User: The target is a PRD domain-containing protein from Propionibacteriaceae: MSSDTTSADVVALAEQVQERLPEPLPDVTQLWRTLEVLQPGLEQRGWHMNDTQRLALATHLAAAVRRFATGEQVAAIDPVFFSEVSDDAMALAGELLAPIQQTPDIQIEEKFLVAVHLDAAQIS

The starting design is a 93-residue minibinder: NKKVRKRLKEKLEVREEQIKEQKKTMKKYDVTEISKKLYKFITKVYKKAVKVDKKAGGNIKILIKVHDLYLMVAALIILFQILIKRLLKEKNQ

Structure prediction before any mutation:
């Protein structure tokens, strides 16, 4: 897949997110890269997210972009909760974070929090 | 004693009807609706924090961390929705 053009839907969603952040991302293309994975990942799994759910997830991903750029980590989460999300949601969460990760290993809490958004959309 | 057995059956039928009405009430007050109200509440709290920060002269580093915390709380409210819906499914089966 060529990355020369970005979907209008991805650009529009990223603009909505930038308006909601305390400070816009300095390089919005990092947000575009993760958002480009979302719709194909949902389609491959037969999943759906409404506009509110996509905006919430996209806003979370934008905060992750900033954390990865600064080397900040999210607070530890009790591991008892990690099994409460599906393996498929954890897999897509990893796919979403892969374009923006700065190291080979993503904090499991980062994947977990993204997976929470994905799984909640499927049970609503 | 036949009269005692009849009274017990009637009491059980009343209890069963009360349980059915309680289940109808619980379906009417959906966990999803409670989660939406919690999300709206934490969003109001975040927006107030933004206003307070602005009046105090603004500190972008603090505001970014407050926003991160807000998003973490939002994700935990979403997790709460998942857990409660799972519990309700187990009871109804």
């Amino acid at each position: 897949m060529s990355s020369d053009t970005t979907s209008a839907d991805v650009v529009a969603l990223a603009e909505q997110v930038q308006e909601r952040l305390p400070e816009p991302l300095p390089d919005v293309t990092q947000l575009w890269r993760t958002l480009e994975v979302l719709q194909p990942g949902l389609e491959q799994r037969g999943w759906h997210m409404n506009d509110t759910q996509r905006l919430a997830l996209a806003t979370h991903l934008a905060a992750a972009v900033r954390r990865f750029a600064t080397g900040e980590q999210v607070a530890a989460i009790d591991p008892v909760f990690f099994s409460e999300v599906s393996d498929d949601a954890m897999a897509l969460a990893g796919e979403l974070l892969a374009p923006i990760q700065q190291t080979p290993d993503i904090q499991i809490e980062e994947k977990f929090l993204v997976a929470v958004h994905l799984d909640a959309a499927q049970i609503s | 004693n036949k009269k005692v057995r009849k009274r017990l059956k009637e009491k059980l039928e009343v209890r069963e009807e009360q349980i059915k009405e309680q289940k109808k009430t619980m379906k009417k007050y959906d966990v999803t609706e409670i989660s939406k109200k919690l999300y709206k509440f934490i969003t109001k709290v975040y927006k107030k924090a933004v206003k307070v920060d602005k009046k105090a002269g603004g500190n972008i580093k603090i505001l970014i961390k407050v926003h991160d915390l807000y998003l973490m709380v939002a994700a935990l409210i979403i997790l709460f929705q998942i857990l409660i819906k799972r519990l309700l499914k187990e009871k109804n089966q």

Where does it sit?

Model: Its third helix lies across a mostly helical site, from the target's Pro22 loop, past Arg67, to a hydrophobic patch around Phe81, Val116 and Ile123, bordered by acidic Glu84 and Asp119. Every structure and effect on binding here is computed rather than measured.

User: What does the first round, K85L, do?

Model: It is predicted to weaken binding greatly. The binder's Lys85, late in helix 3, rests against the target's Ile123 and hydrogen-bonds to its backbone. With leucine there is no reliable placement of the binder, so the contacts cannot say whether losing lysine or adding leucine is responsible. The starting design remains the template, the best design so far.

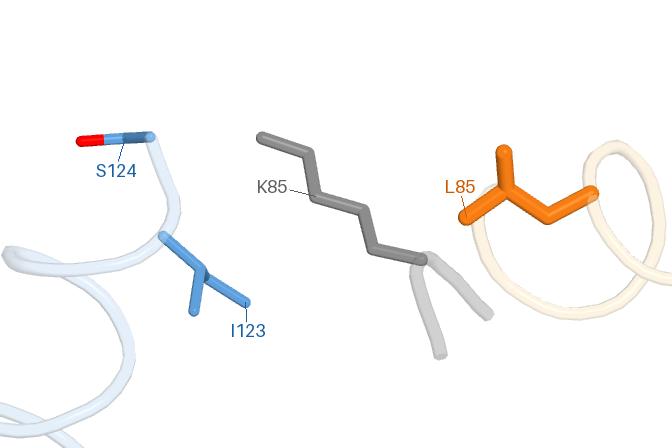
K85L is overlaid on the earlier pose near target Ile123 and Ser124, with the old side chain gray, the new one orange and target residues blue. Here and below, any dashes link polar atoms that lie close in one sampled model; the text counts only contacts that most of the models share.

User: What about R86F, next door?

Model: R86F is expected to reduce affinity sharply and is dropped. The binder's Arg86 forms a salt bridge with the target's Glu84 and a hydrogen bond to its backbone. Phenylalanine can supply neither, which may be why no convincing complex emerges.

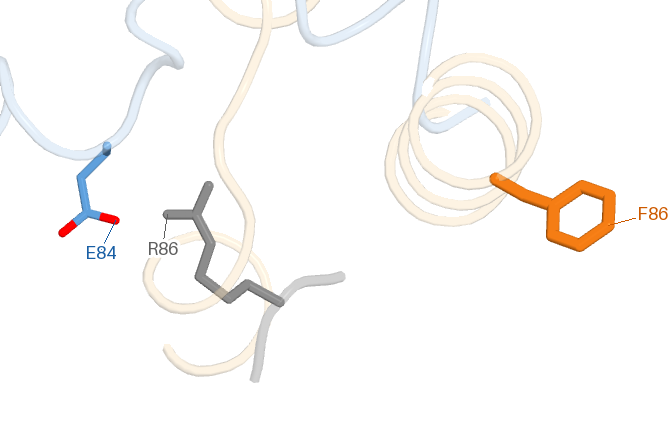
R86F is laid onto the earlier pose beside target Glu84.

User: How does I82V fare?

Model: Much weaker binding is predicted, so the template stays. The binder's Ile82 nestles among target Val116, Asp119, Ala120 and Ile123, whereas the valine variant has no dependable pose. Being one carbon shorter, valine may not reach far enough across this patch.

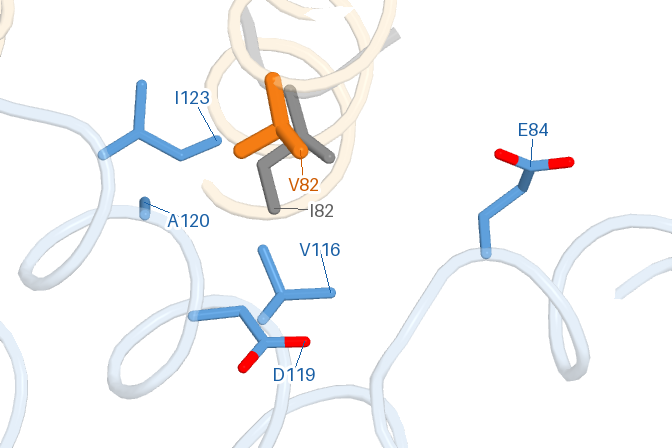
I82V is shown with target Glu84, Val116, Asp119, Ala120 and Ile123.

User: What happens with K37R and L71Q together?

Model: The pair is predicted to strengthen binding greatly, and both mutations enter the template. In binder helix 2, Lys37 has no lasting target contact, but Arg37 forms a salt bridge with target Asp78 and lies against Val80 and Phe81. In helix 3, Leu71 presses on target Thr59, while the more polar Gln71 only grazes Ala56, Thr59 and His60.

Elsewhere, binder Val4 gains target Pro22 and binder Ile34 gains target Val80 and Phe81, while binder Leu63 and Met72 lose target Pro22 and Leu113, respectively. Engaging helix 2 is a plausible explanation, but neither mutation can be credited alone.

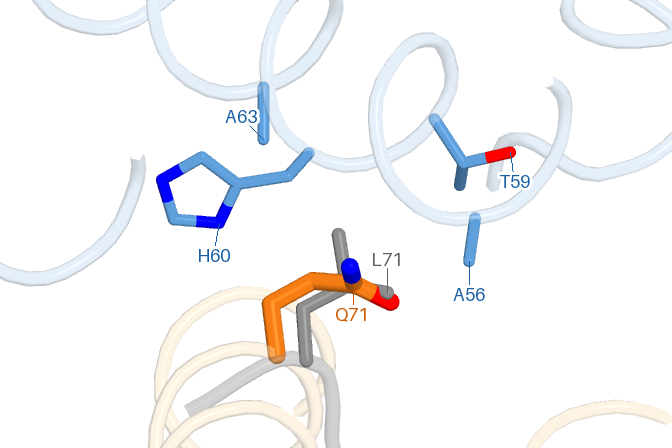
L71Q is shown with target Ala56, Thr59, His60 and Ala63.

User: And M26V with I60M?

Model: This round is expected to reduce affinity substantially, and neither mutation is kept. Met26 in binder helix 1 has no steady partner on the target, while Ile60 in helix 3 sits on target Pro22 and Glu23. The variant cannot be placed with confidence. Methionine might fit that loop poorly, or valine might unsettle the binder's first helix.

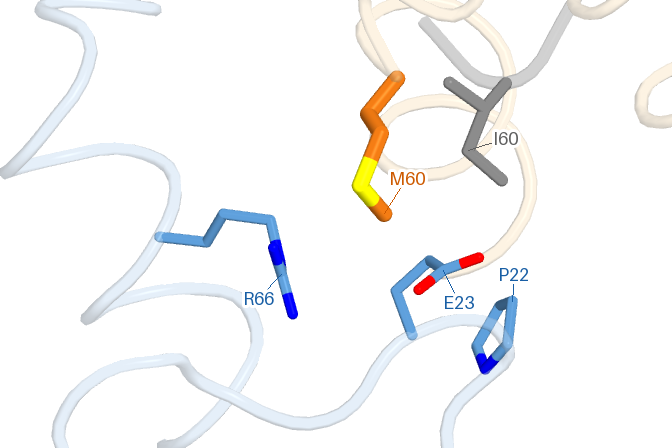
I60M appears beside target Pro22, Glu23 and Arg66.

User: What does Q71A do?

Model: Predicted binding is essentially unchanged, so the template keeps Gln71. Of glutamine's light contacts with target Ala56, Thr59 and His60, alanine retains only the last, and binder Met72 regains target Leu113. The glutamine side chain apparently contributes little.

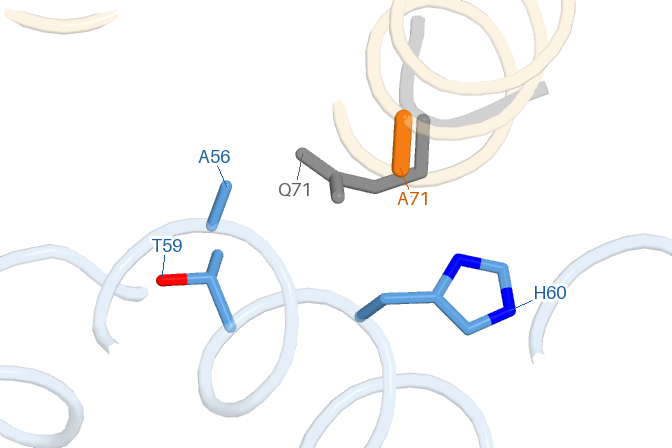
Q71A appears beside target Ala56, Thr59 and His60.

User: And H67A, a helical turn away?

Model: Affinity is expected to stay about level, and the mutation is not adopted. Histidine and alanine both touch the target's Pro22, suggesting that the ring is dispensable. Other contacts shift: binder Gln71 gains a hydrogen bond to the backbone of target Thr59, for instance, while binder Ala75 loses target Leu113.

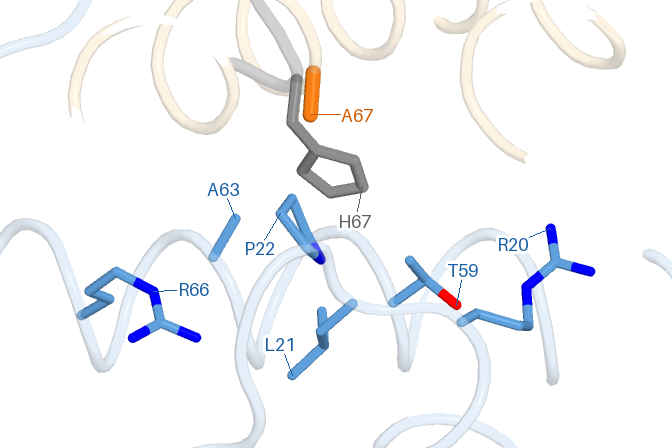
H67A is shown among target residues including Pro22, Thr59, Ala63 and Arg66.

User: What comes of I82H?

Model: It makes little difference to predicted binding, and Ile82 stays. In the template, isoleucine contacts target Asp119, Ala120 and Ile123. Histidine keeps Ile123 and hydrogen-bonds to Asp119, perhaps trading some packing for a polar bond. Alongside the valine result, this suggests that reach matters more here than being strictly hydrophobic.

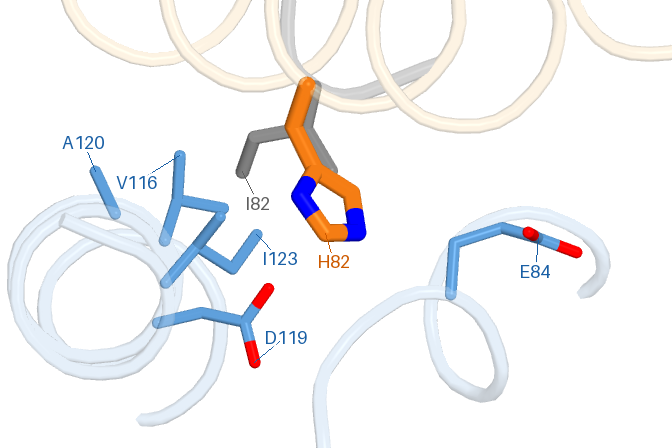
I82H is drawn with target Glu84, Val116, Asp119, Ala120 and Ile123.

User: How about R86Y?

Model: R86Y is predicted to weaken binding severely and is discarded. The binder loses arginine's salt bridge and backbone hydrogen bond to target Glu84, and its position becomes uncertain. Tyrosine's hydroxyl seems no substitute, so both aromatic replacements point to a need for a long, positively charged side chain.

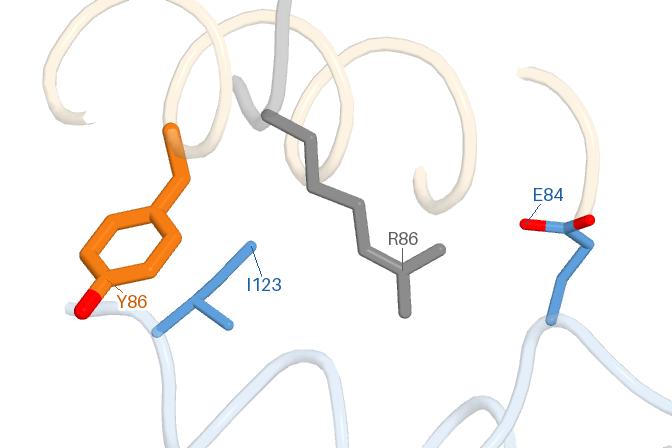
R86Y is laid onto the earlier pose near target Glu84 and Ile123.

User: What is the result of Q71Y?

Model: A large loss of affinity is expected, leaving the template as it is. Glutamine only skims target Ala56, Thr59 and His60, yet tyrosine leaves no trustworthy pose. Since alanine is tolerated, the likely problem is too little room for a ring.

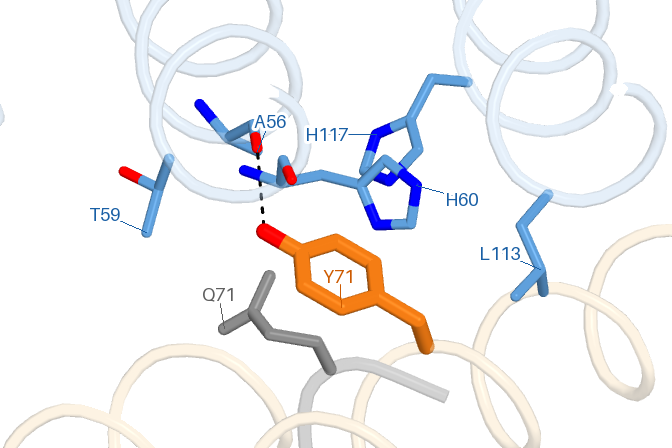
Q71Y is drawn with target Ala56, Thr59, His60, Leu113 and His117.

User: What about L38F plus I60L?

Model: Together they are predicted to weaken binding, and both are set aside. Binder position 38, in helix 2, still meets target Phe81, and position 60 still meets target Pro22 and Glu23. Binder Leu79 gains target Glu84, while binder Lys11 comes near the like-charged target Arg20. Repulsion or altered shape could contribute, but the contacts give no clear cause.

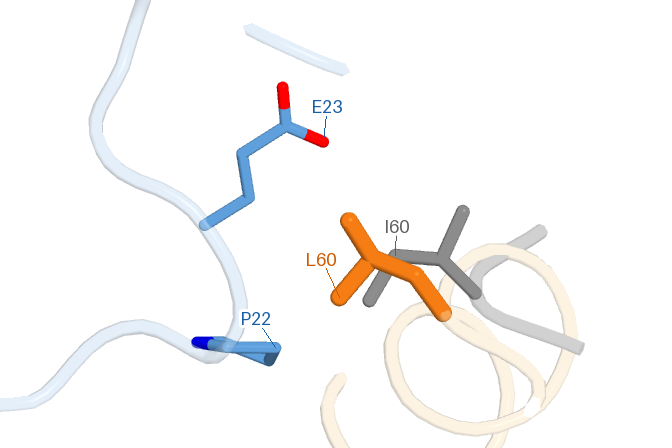
I60L is shown against target Pro22 and Glu23.

User: What about K85G?

Model: K85G is expected to enhance affinity, and it joins the template. Glycine gives up lysine's contact with target Ile123, while binder Met72 and Ile78 pick up target Leu113 and His117, respectively. Removing the side chain may let helix 3 settle differently. Lysine is evidently not required, so the K85L result, on the earlier template, may reflect a problem with leucine itself.

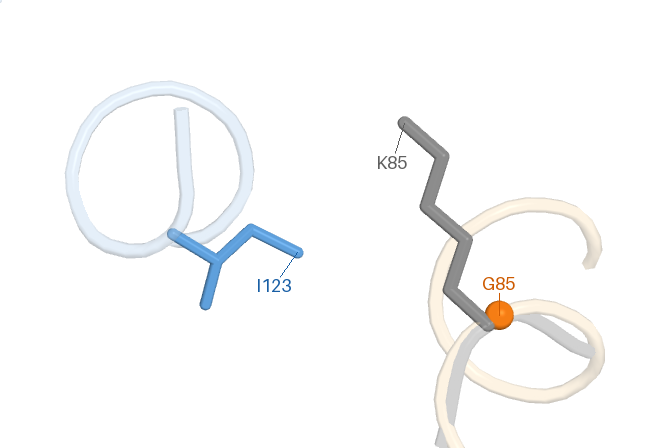
K85G appears beside target Ile123.

User: How do R37S and L63E fare together?

Model: They are predicted to weaken binding greatly, so neither is carried forward. In the template, Arg37 pairs with target Asp78 and leans on Phe81, while binder Leu63 just brushes target Pro22. The variant has no reliable pose. Serine cannot form that salt bridge, and glutamate puts a charge near a nonpolar ring, so either could be responsible.

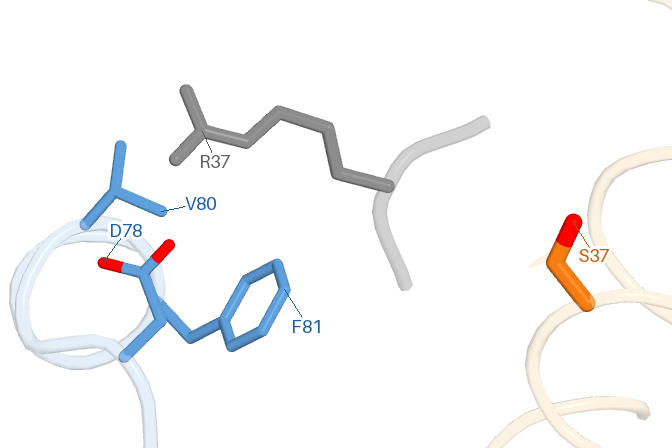
R37S is laid onto the earlier pose near target Asp78, Val80 and Phe81.

User: And I60L by itself?

Model: Alone, it is expected to reduce affinity sharply, and the template keeps Ile60. Leucine holds on to target Pro22 but loses Glu23. Binder Arg7 also loses its hydrogen bond to the backbone of target Leu21, and binder Ile34 loses target Val80 and Glu84. Isoleucine branches closer to the backbone than leucine, and that shape may help seat the whole binder.

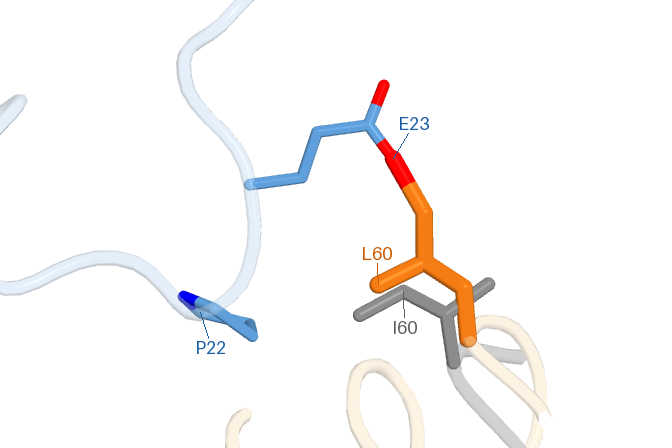
I60L is drawn with target Pro22 and Glu23.

User: What does I64V do?

Model: The prediction is much weaker binding, so Ile64 stays. Both side chains contact target Pro22 and Arg66, but with valine, binder Arg7 loses its bond to target Leu21 and binder Met72 loses target Leu113. A looser fit may spread along the interface, though the local contacts do not explain so large an effect.

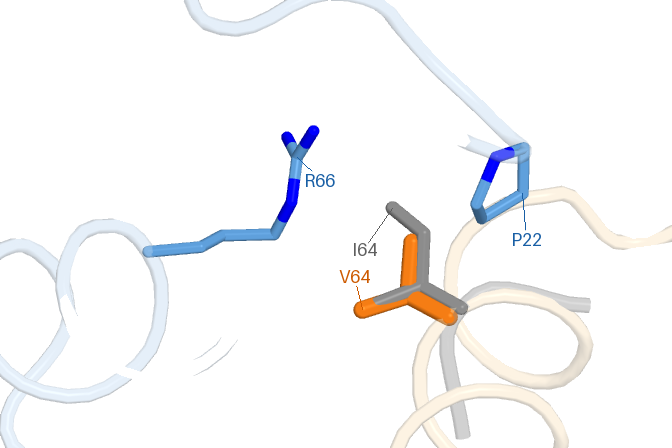
I64V is shown with target Pro22 and Arg66.

User: And A75Y?

Model: It is expected to reduce affinity greatly and is not kept. The binder's Ala75 sits against target Leu113, midway along the interface. Tyrosine yields no credible pose, probably because its ring cannot fit where a methyl group does.

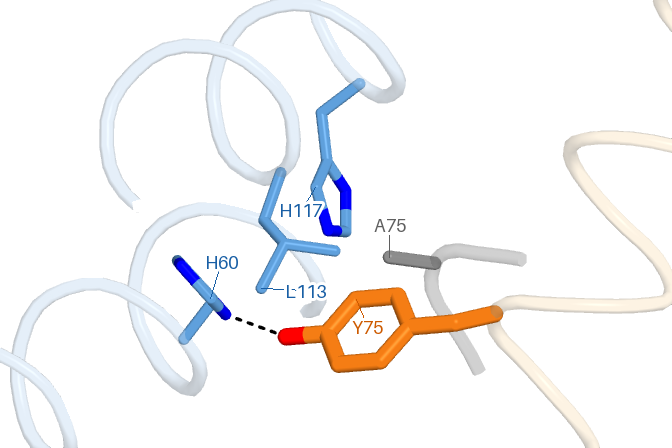
A75Y appears among target His60, Leu113 and His117.

User: Which design comes out best?

Model: The one carrying K37R, L71Q and K85G, which has a confidently modelled interface and is predicted to bind much more strongly than the start: NKKVRKRLKEKLEVREEQIKEQKKTMKKYDVTEISKRLYKFITKVYKKAVKVDKKAGGNIKILIKVHDLYQMVAALIILFQILIGRLLKEKNQ

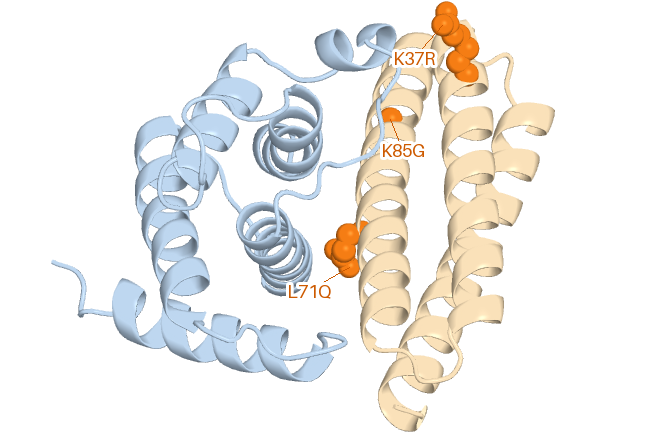
The final complex is shown with the target pale blue, the binder pale orange and the side chains that differ from the start as orange spheres.

User: So what does this target want from a binder?

Model: The predictions favor a closely fitted, largely hydrophobic helix 3. That means isoleucine at binder positions 60 and 64 against the target's Pro22 loop, and isoleucine or histidine at 82 to reach target Asp119 and Ile123. Between them, binder Met72, Ile78 and Leu79 cover the area around target Leu113 and Val116, and binder Asp68 pairs with target Arg67, though no round changes these.

They also favor arginine facing the target's acids: at binder position 86 for Glu84 and, judging only from paired mutations, at 37 for Asp78. Near the latter, binder Ile34, Leu38 and Phe41 gather around target Phe81.

Elsewhere on the binder they favor little bulk, with glutamine or alanine at 71, alanine at 75 and glycine at 85. They disfavor tyrosine at 71 or 75, aromatics at 86, leucine at 85, and even seemingly conservative swaps to leucine at 60 or valine at 64 or 82.